# Side-chain replacements in a nanobody against a Pseudomonas aeruginosa acyl-CoA dehydrogenase family protein

This site on a Pseudomonas aeruginosa acyl-CoA dehydrogenase family protein mixes aliphatic side chains with charges of both signs, across helices and glycine-containing loops. A binder must cover the nonpolar surface while leaving nearby polar groups either paired or solvated.

Target sequence: MDFNLDDSQKKLARQIAETCRERLPERPTAHFSPEQWAVCGEAGLLGLSIPRDYGGQGLGALSTAVAMHAFGHSCADMGLVFAAAAHQFACAMPIVEFASESLRRDLLPKMASGCCR

Starting nanobody: QVQLVESGGGSVQAGGSLRLSCVASGDTFDEYTVGWFRQAPGKEREGVAALNGVIRRPYYADSVKGRFTVSLDNAKNTVYLQMNSLKPEDTALYYCAATMQFTTRWYLERLYKYWGQGTQVTVSA

This is the structural model for those sequences.
């Protein structure tokens, strides 16, 4: 890959944008919505870099950044986008990198789906 | 905007193999999630397998895992469903479908905008 986004990354951004347009609100909300969180989980937006063996999308860092940028650009609810980012990067990815296999197997599928405990 | 044509159906004895093809025109599969659905006589249509062509992420129904493989040939703009170890229960009309959504709910028919006409698979005992 070069410095420019490759065609697959541009296509990923379009696919994310279309998903947000079809399934997420056109206007921001004032508070957390469990329904919108469930949509994010169903779309796979909560486990972008979580390995596929644990129920994630298994994206590399650059493709994950592309997906999150497209999500942030396309979703009117910036609180939702921020919560999804914190969920993944502050919580899930430390578990991917540092947790025992037992803990990864217990937690990561739930985090990817949005059913985190 | 995208048109889908399935082929490769036919009759085979149990334990045999078939490969279904779905050829797209009007757009490329590497912008879509492509699903394979099947409908047996008297049954509701069900999801069998899918491939997110953008990120190359496959999905399978539990009933076909280990027996079926979905793949994409970009050069031919064709998605394949390789079906091995076929059983009489796999007898159905098989459909190819496409959606531009990024989703883990690949088996939900309502997400798919574009559908082929289907190809018959018959597995005799």

All structures and outcomes here are computed predictions, and none comes from an assay. Numbering is sequential along each chain, without an antibody scheme. Each round modifies the template, the best nanobody so far.

## 1. Val54Tyr/Phe102Thr

Val54Tyr/Phe102Thr scores far below the starting template. Originally, Val54 in CDR2 rests against target Lys11, Leu12 and Gln15, while Phe102 in CDR3 covers a patch including target Leu12, Ile16, Leu45 and Leu48. The variant cannot be placed reliably. Crowding at 54 and lost nonpolar surface at 102 are both plausible causes.

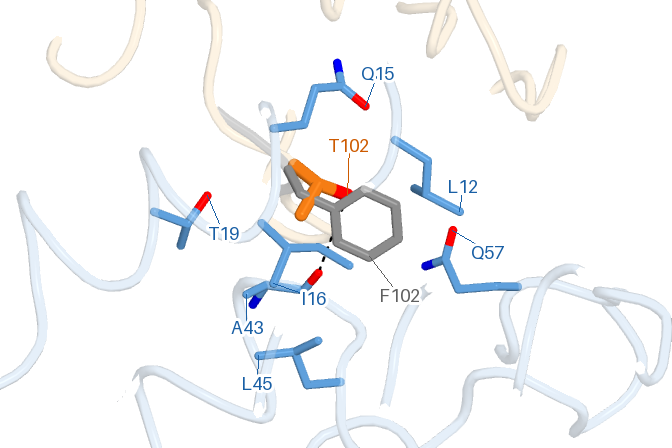
Phe102Thr, with the old side chain gray, the new one orange, and target residues including Leu12, Ile16 and Leu45 blue. These views use one predicted model apiece and draw its polar contacts as dashes; the text follows the consensus of the predictions, so the two can differ.

## 2. Asn52Val

Asn52Val, in CDR2, is predicted to bind far worse. The template's asparagine hydrogen-bonds to target Gln15, which valine's branched hydrocarbon cannot do. No dependable binding geometry emerges, so the importance of that bond is an inference, although the loss belongs to this single replacement.

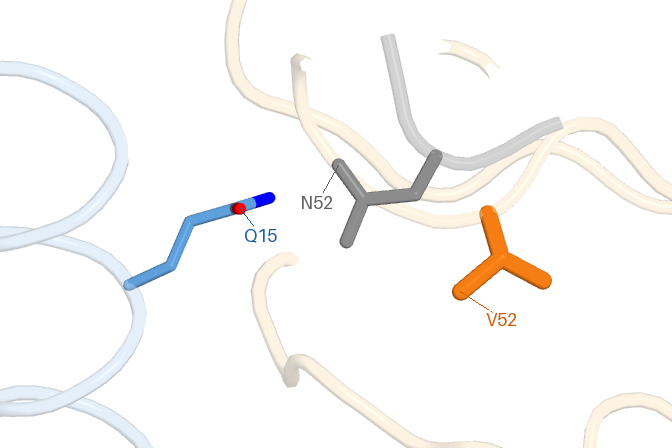
Asn52Val beside target Gln15.

## 3. Val54Ser/Phe102Asn

With Val54Ser/Phe102Asn, the modelled interface deteriorates sharply. Both original side chains touch target Leu12 and Gln15, and both replacements are smaller and polar. The variant's placement is uncertain, but hydroxyl and amide groups probably suit this partly aliphatic surface poorly.

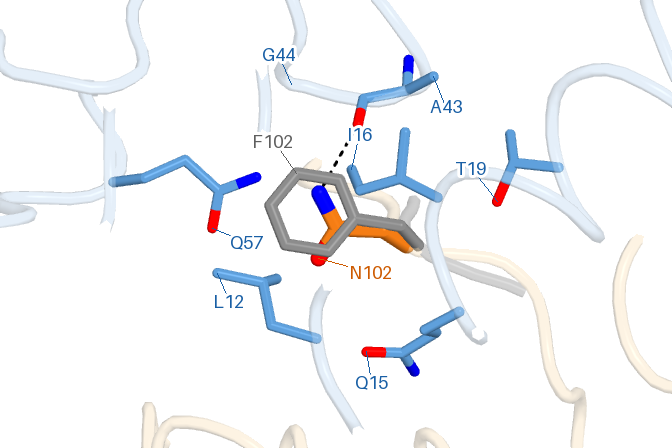
Phe102Asn among target Leu12, Gln15, Ile16 and Thr19.

## 4. Arg57Gly/Phe102Leu

Arg57Gly/Phe102Leu is computed to be strongly unfavorable. In CDR2, Gly57 removes a like charge near target Arg52, but trades side-chain packing there for a backbone hydrogen bond. Leu102 retains target Leu12, Gln15, Ile16 and Thr19 as partners while losing Leu45, Leu48 and Gln57. Either loss of packing, or a more flexible CDR2, could be responsible.

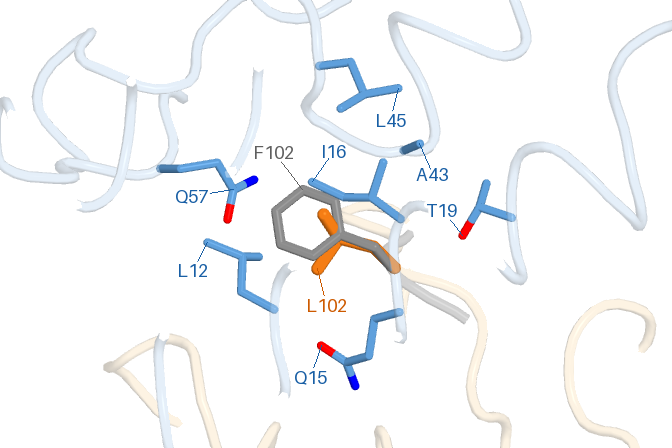
Phe102Leu with target Leu12, Ile16, Leu45 and Gln57.

## 5. Met100Ala/Thr104Asn

Met100Ala/Thr104Asn, in CDR3, scores about level with the template and is not retained. Ala100 only grazes target Glu18, against which methionine rests. Asn104 preserves the main-chain hydrogen bond with target Glu42, contacts Gly44, and bonds to Gln57 and the Gly55 backbone. Gains at one position may offset losses at the other.

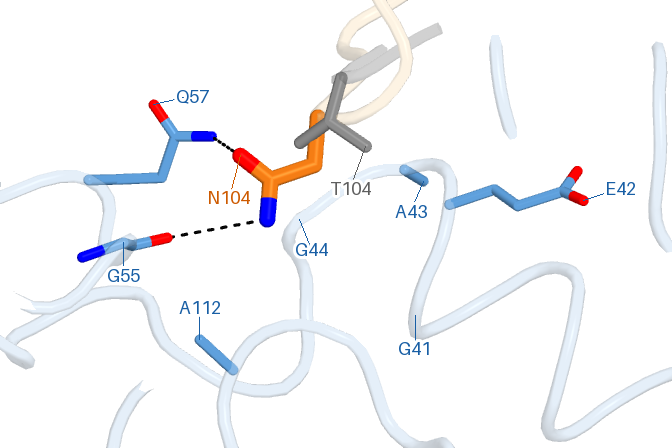
Thr104Asn near target Glu42, Gly44, Gly55 and Gln57.

## 6. Met100Ile/Gln101Thr

Met100Ile/Gln101Thr is predicted to bind worse. Ile100 still meets target Glu18, but the shorter Thr101 largely loses glutamine's contact with target Arg23. Reduced reach, or adjacent beta-branched residues constraining CDR3, may outweigh a new hydrogen bond from binder Tyr59 to target Gln57.

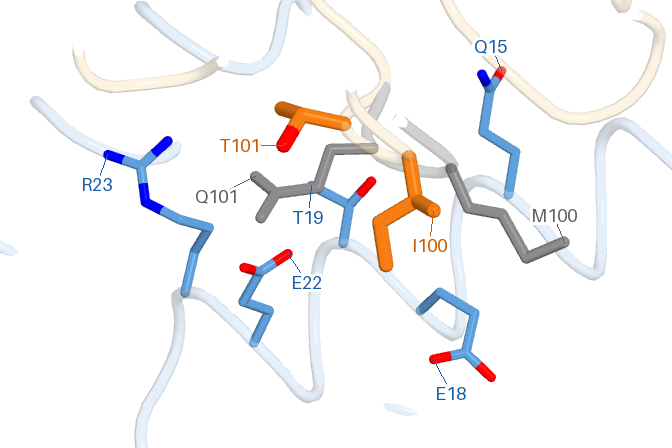
Met100Ile/Gln101Thr facing target Glu18, Thr19, Glu22 and Arg23.

## 7. Thr103Val/Thr104Asn

The CDR3 pair Thr103Val/Thr104Asn scores above the template and is carried forward. Val103, like threonine, makes only glancing contact near target Glu42 and Ala43. Asn104 keeps the main-chain bond with target Glu42 and exchanges threonine's side-chain bond there for one to target Gln57, while also touching Gly44.

Elsewhere, binder Arg57 and Tyr59 gain hydrogen bonds to the target's Gly56 backbone and Gln57, respectively, and binder Gln101 reaches target Thr19. The longer amide plausibly suits these target loops, although neither replacement is tested alone.

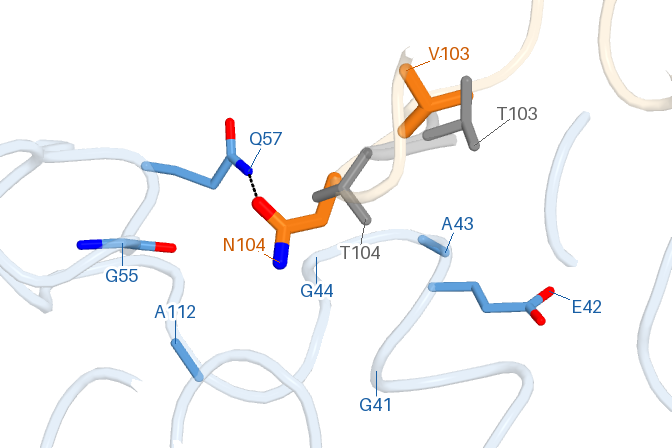
Thr103Val/Thr104Asn beside target Glu42, Ala43, Gly44 and Gln57.

## 8. Phe102Leu

Phe102Leu alone is computed to be favorable and joins the template. Leucine gives up several of the ring's contacts and settles against target Ile16 and Ala43, keeping its backbone hydrogen bond to target Thr19. Binder Asn104 gains a bond to the target Gly55 backbone, suggesting that a compact hydrophobe lets CDR3 seat better. The loss in round 4 may therefore reflect Arg57Gly or the earlier CDR3 context.

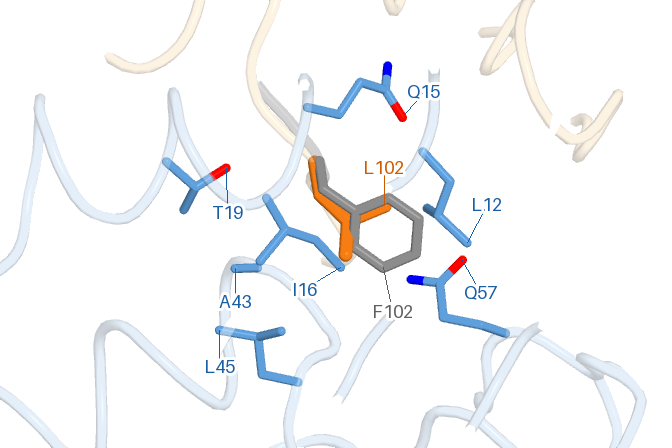
Phe102Leu with target Ile16, Thr19 and Ala43.

## 9. Tyr32Phe/Tyr59Thr

After Tyr32Phe/Tyr59Thr, the modelled interface deteriorates. Position 32 in CDR1 only brushes target Gln15 with either ring. In CDR2, Thr59 loses tyrosine's hydrogen bond to target Gln57, and binder Ile55 loses its backbone bond to target Arg52. These CDR2 losses are the likelier cause.

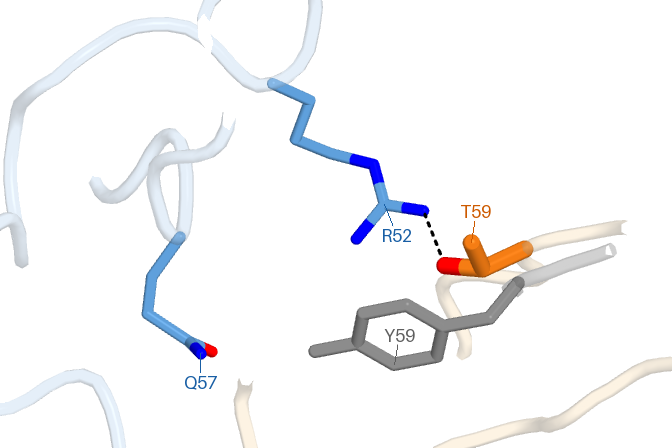
Tyr59Thr near target Arg52 and Gln57.

## 10. Arg105Lys/Leu108Ile

Arg105Lys/Leu108Ile leaves predicted binding essentially unchanged, and the template stands. Both CDR3 positions still lie against target Glu42, and Lys105 keeps the main-chain hydrogen bond to it. Conserving charge at one position and aliphatic character at the other appears sufficient.

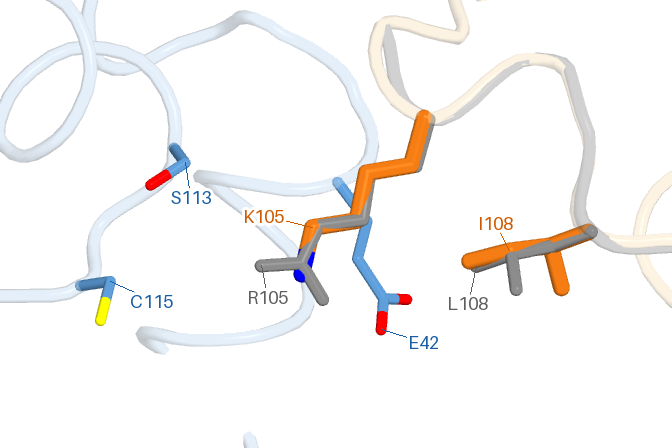
Arg105Lys/Leu108Ile beside target Glu42, Ser113 and Cys115.

## 11. Arg56Gly/Leu102Tyr

Arg56Gly/Leu102Tyr scores far below the template. Binder positions 55 and 56 both lose their backbone hydrogen bonds to target Arg52, perhaps because glycine loosens CDR2. Tyr102 reaches target Leu12 and bonds to Gln57, but binder Asn104 loses its bond to target Gly55. The bulkier ring may disturb CDR3, though the two effects cannot be separated.

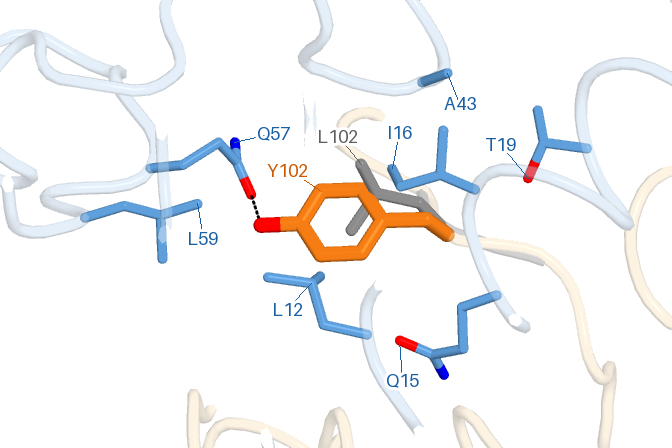
Leu102Tyr among target Leu12, Gln15, Ile16 and Gln57.

## 12. Tyr32Ile/Thr33Ile

With Tyr32Ile/Thr33Ile, the modelled interface improves, and both replacements enter the template. These CDR1 positions only skim target Gln15 before and after, so their own contacts do not explain the gain. Neighboring Glu31 now lies against target Arg14, and the backbones of binder Glu31 and Leu102 bond to target Gln15. An indirect adjustment of the loops may outweigh the bonds lost to target Gly56 and Gln57.

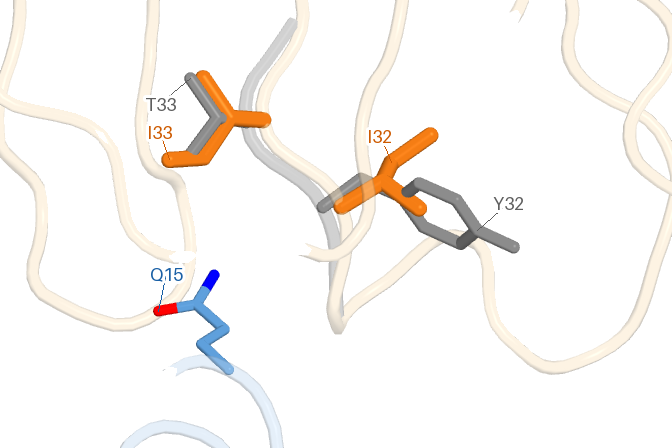
Tyr32Ile/Thr33Ile next to target Gln15.

## 13. Arg105Tyr

Arg105Tyr is predicted to bind worse. Tyrosine keeps the main-chain bond with target Glu42 and adds contacts with target Gly41 and Ser113, including a hydrogen bond to the latter's backbone. Binder Asn104, however, loses its packing against target Gln57. Since lysine is tolerated at 105, removing the positive charge beside target Glu42 is a plausible cost.

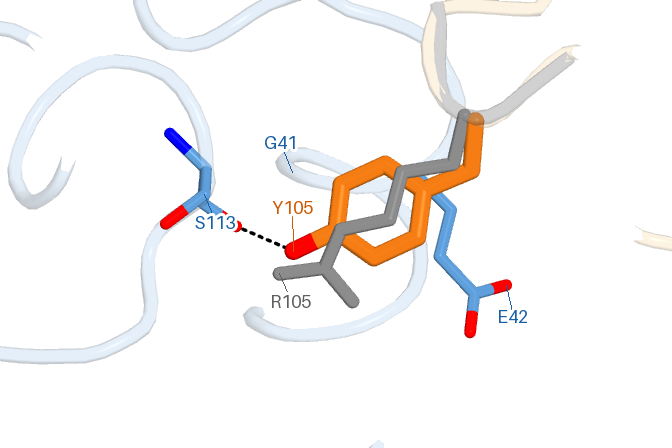
Arg105Tyr with target Gly41, Glu42 and Ser113.

## 14. Asn52Phe/Arg110Glu

Asn52Phe/Arg110Glu is computed to be highly unfavorable. In the template, Asn52 bonds to target Gln15, while Arg110 in CDR3 forms a salt bridge with target Glu42 despite lying near target Arg23. The variant has no trustworthy modelled arrangement. Losing the amide echoes round 2, and reversing the charge beside Glu42 could add repulsion.

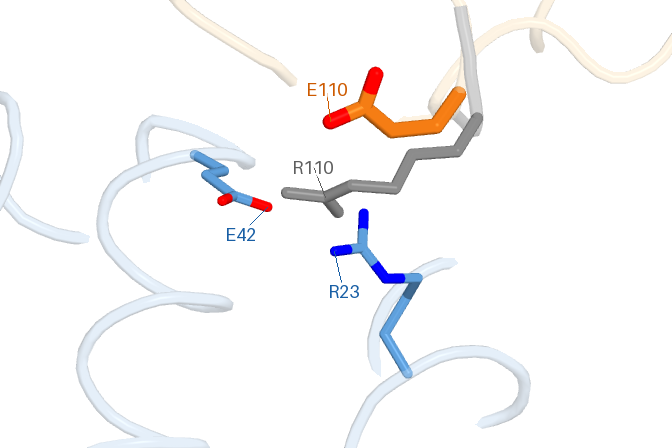
Arg110Glu near target Arg23 and Glu42.

## 15. Asp30Glu/Arg57Leu

Asp30Glu/Arg57Leu is predicted to bind much worse. In CDR1, Glu30 retains the salt bridge to target Lys11 but not aspartate's packing. Leu57 still touches target Arg52, without the like charge, yet binder Ile55 loses its hold on target Arg52 and Leu59, and binder Val54 leaves target Leu12. CDR2 seems to shift, and new contacts elsewhere do not compensate. Either replacement may contribute.

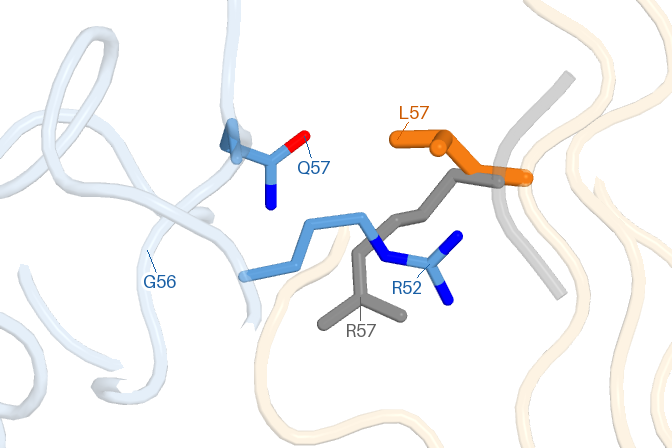
Arg57Leu beside target Arg52, Gly56 and Gln57.

## The final template and what the predictions favor

The best design comes from round 12, carries Tyr32Ile/Thr33Ile/Phe102Leu/Thr103Val/Thr104Asn, and scores far above the starting nanobody, with a confidently modelled interface.

Final sequence: QVQLVESGGGSVQAGGSLRLSCVASGDTFDEIIVGWFRQAPGKEREGVAALNGVIRRPYYADSVKGRFTVSLDNAKNTVYLQMNSLKPEDTALYYCAATMQLVNRWYLERLYKYWGQGTQVTVSA

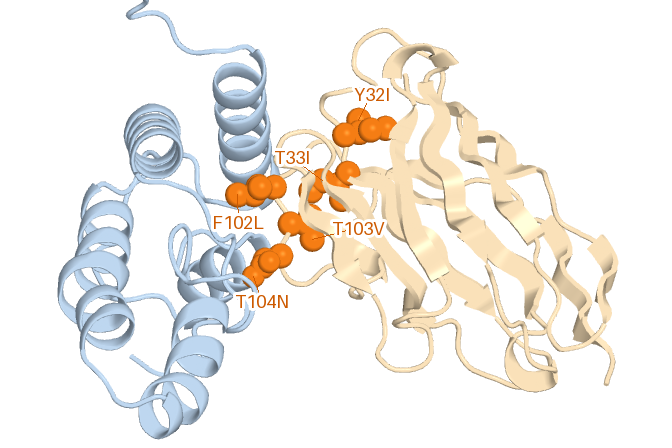
The final complex, with the target pale blue, the binder pale orange, and side chains that differ from the start as orange spheres.

Along the target helix, the predictions favor acidic binder residues at 30 and 31 opposite target Lys11 and Arg14, an amide at 52 for target Gln15, and a small hydrophobe at 54 near target Leu12. The isoleucine pair at binder positions 32 and 33 appears to help indirectly.

In CDR3, they favor leucine at 102 against target Ile16 and Ala43, accompanied by Val103 and by Asn104 reaching toward the target's loops. Positive side chains at 105 and probably 110 suit target Glu42. In CDR2, the favored design keeps backbone bonds from Ile55 and Arg56 to target Arg52, and a hydrogen bond from Tyr59 to target Gln57.

The predictions disfavor hydrophobes at binder position 52 and tyrosine at 105. On evidence from paired replacements only, they also disfavor small polar residues at 102, shorter side chains at 59 or 101, glycine at 56, and removing Arg57 despite its like-charged neighbor. A side chain that touches more of this target does not necessarily improve predicted binding.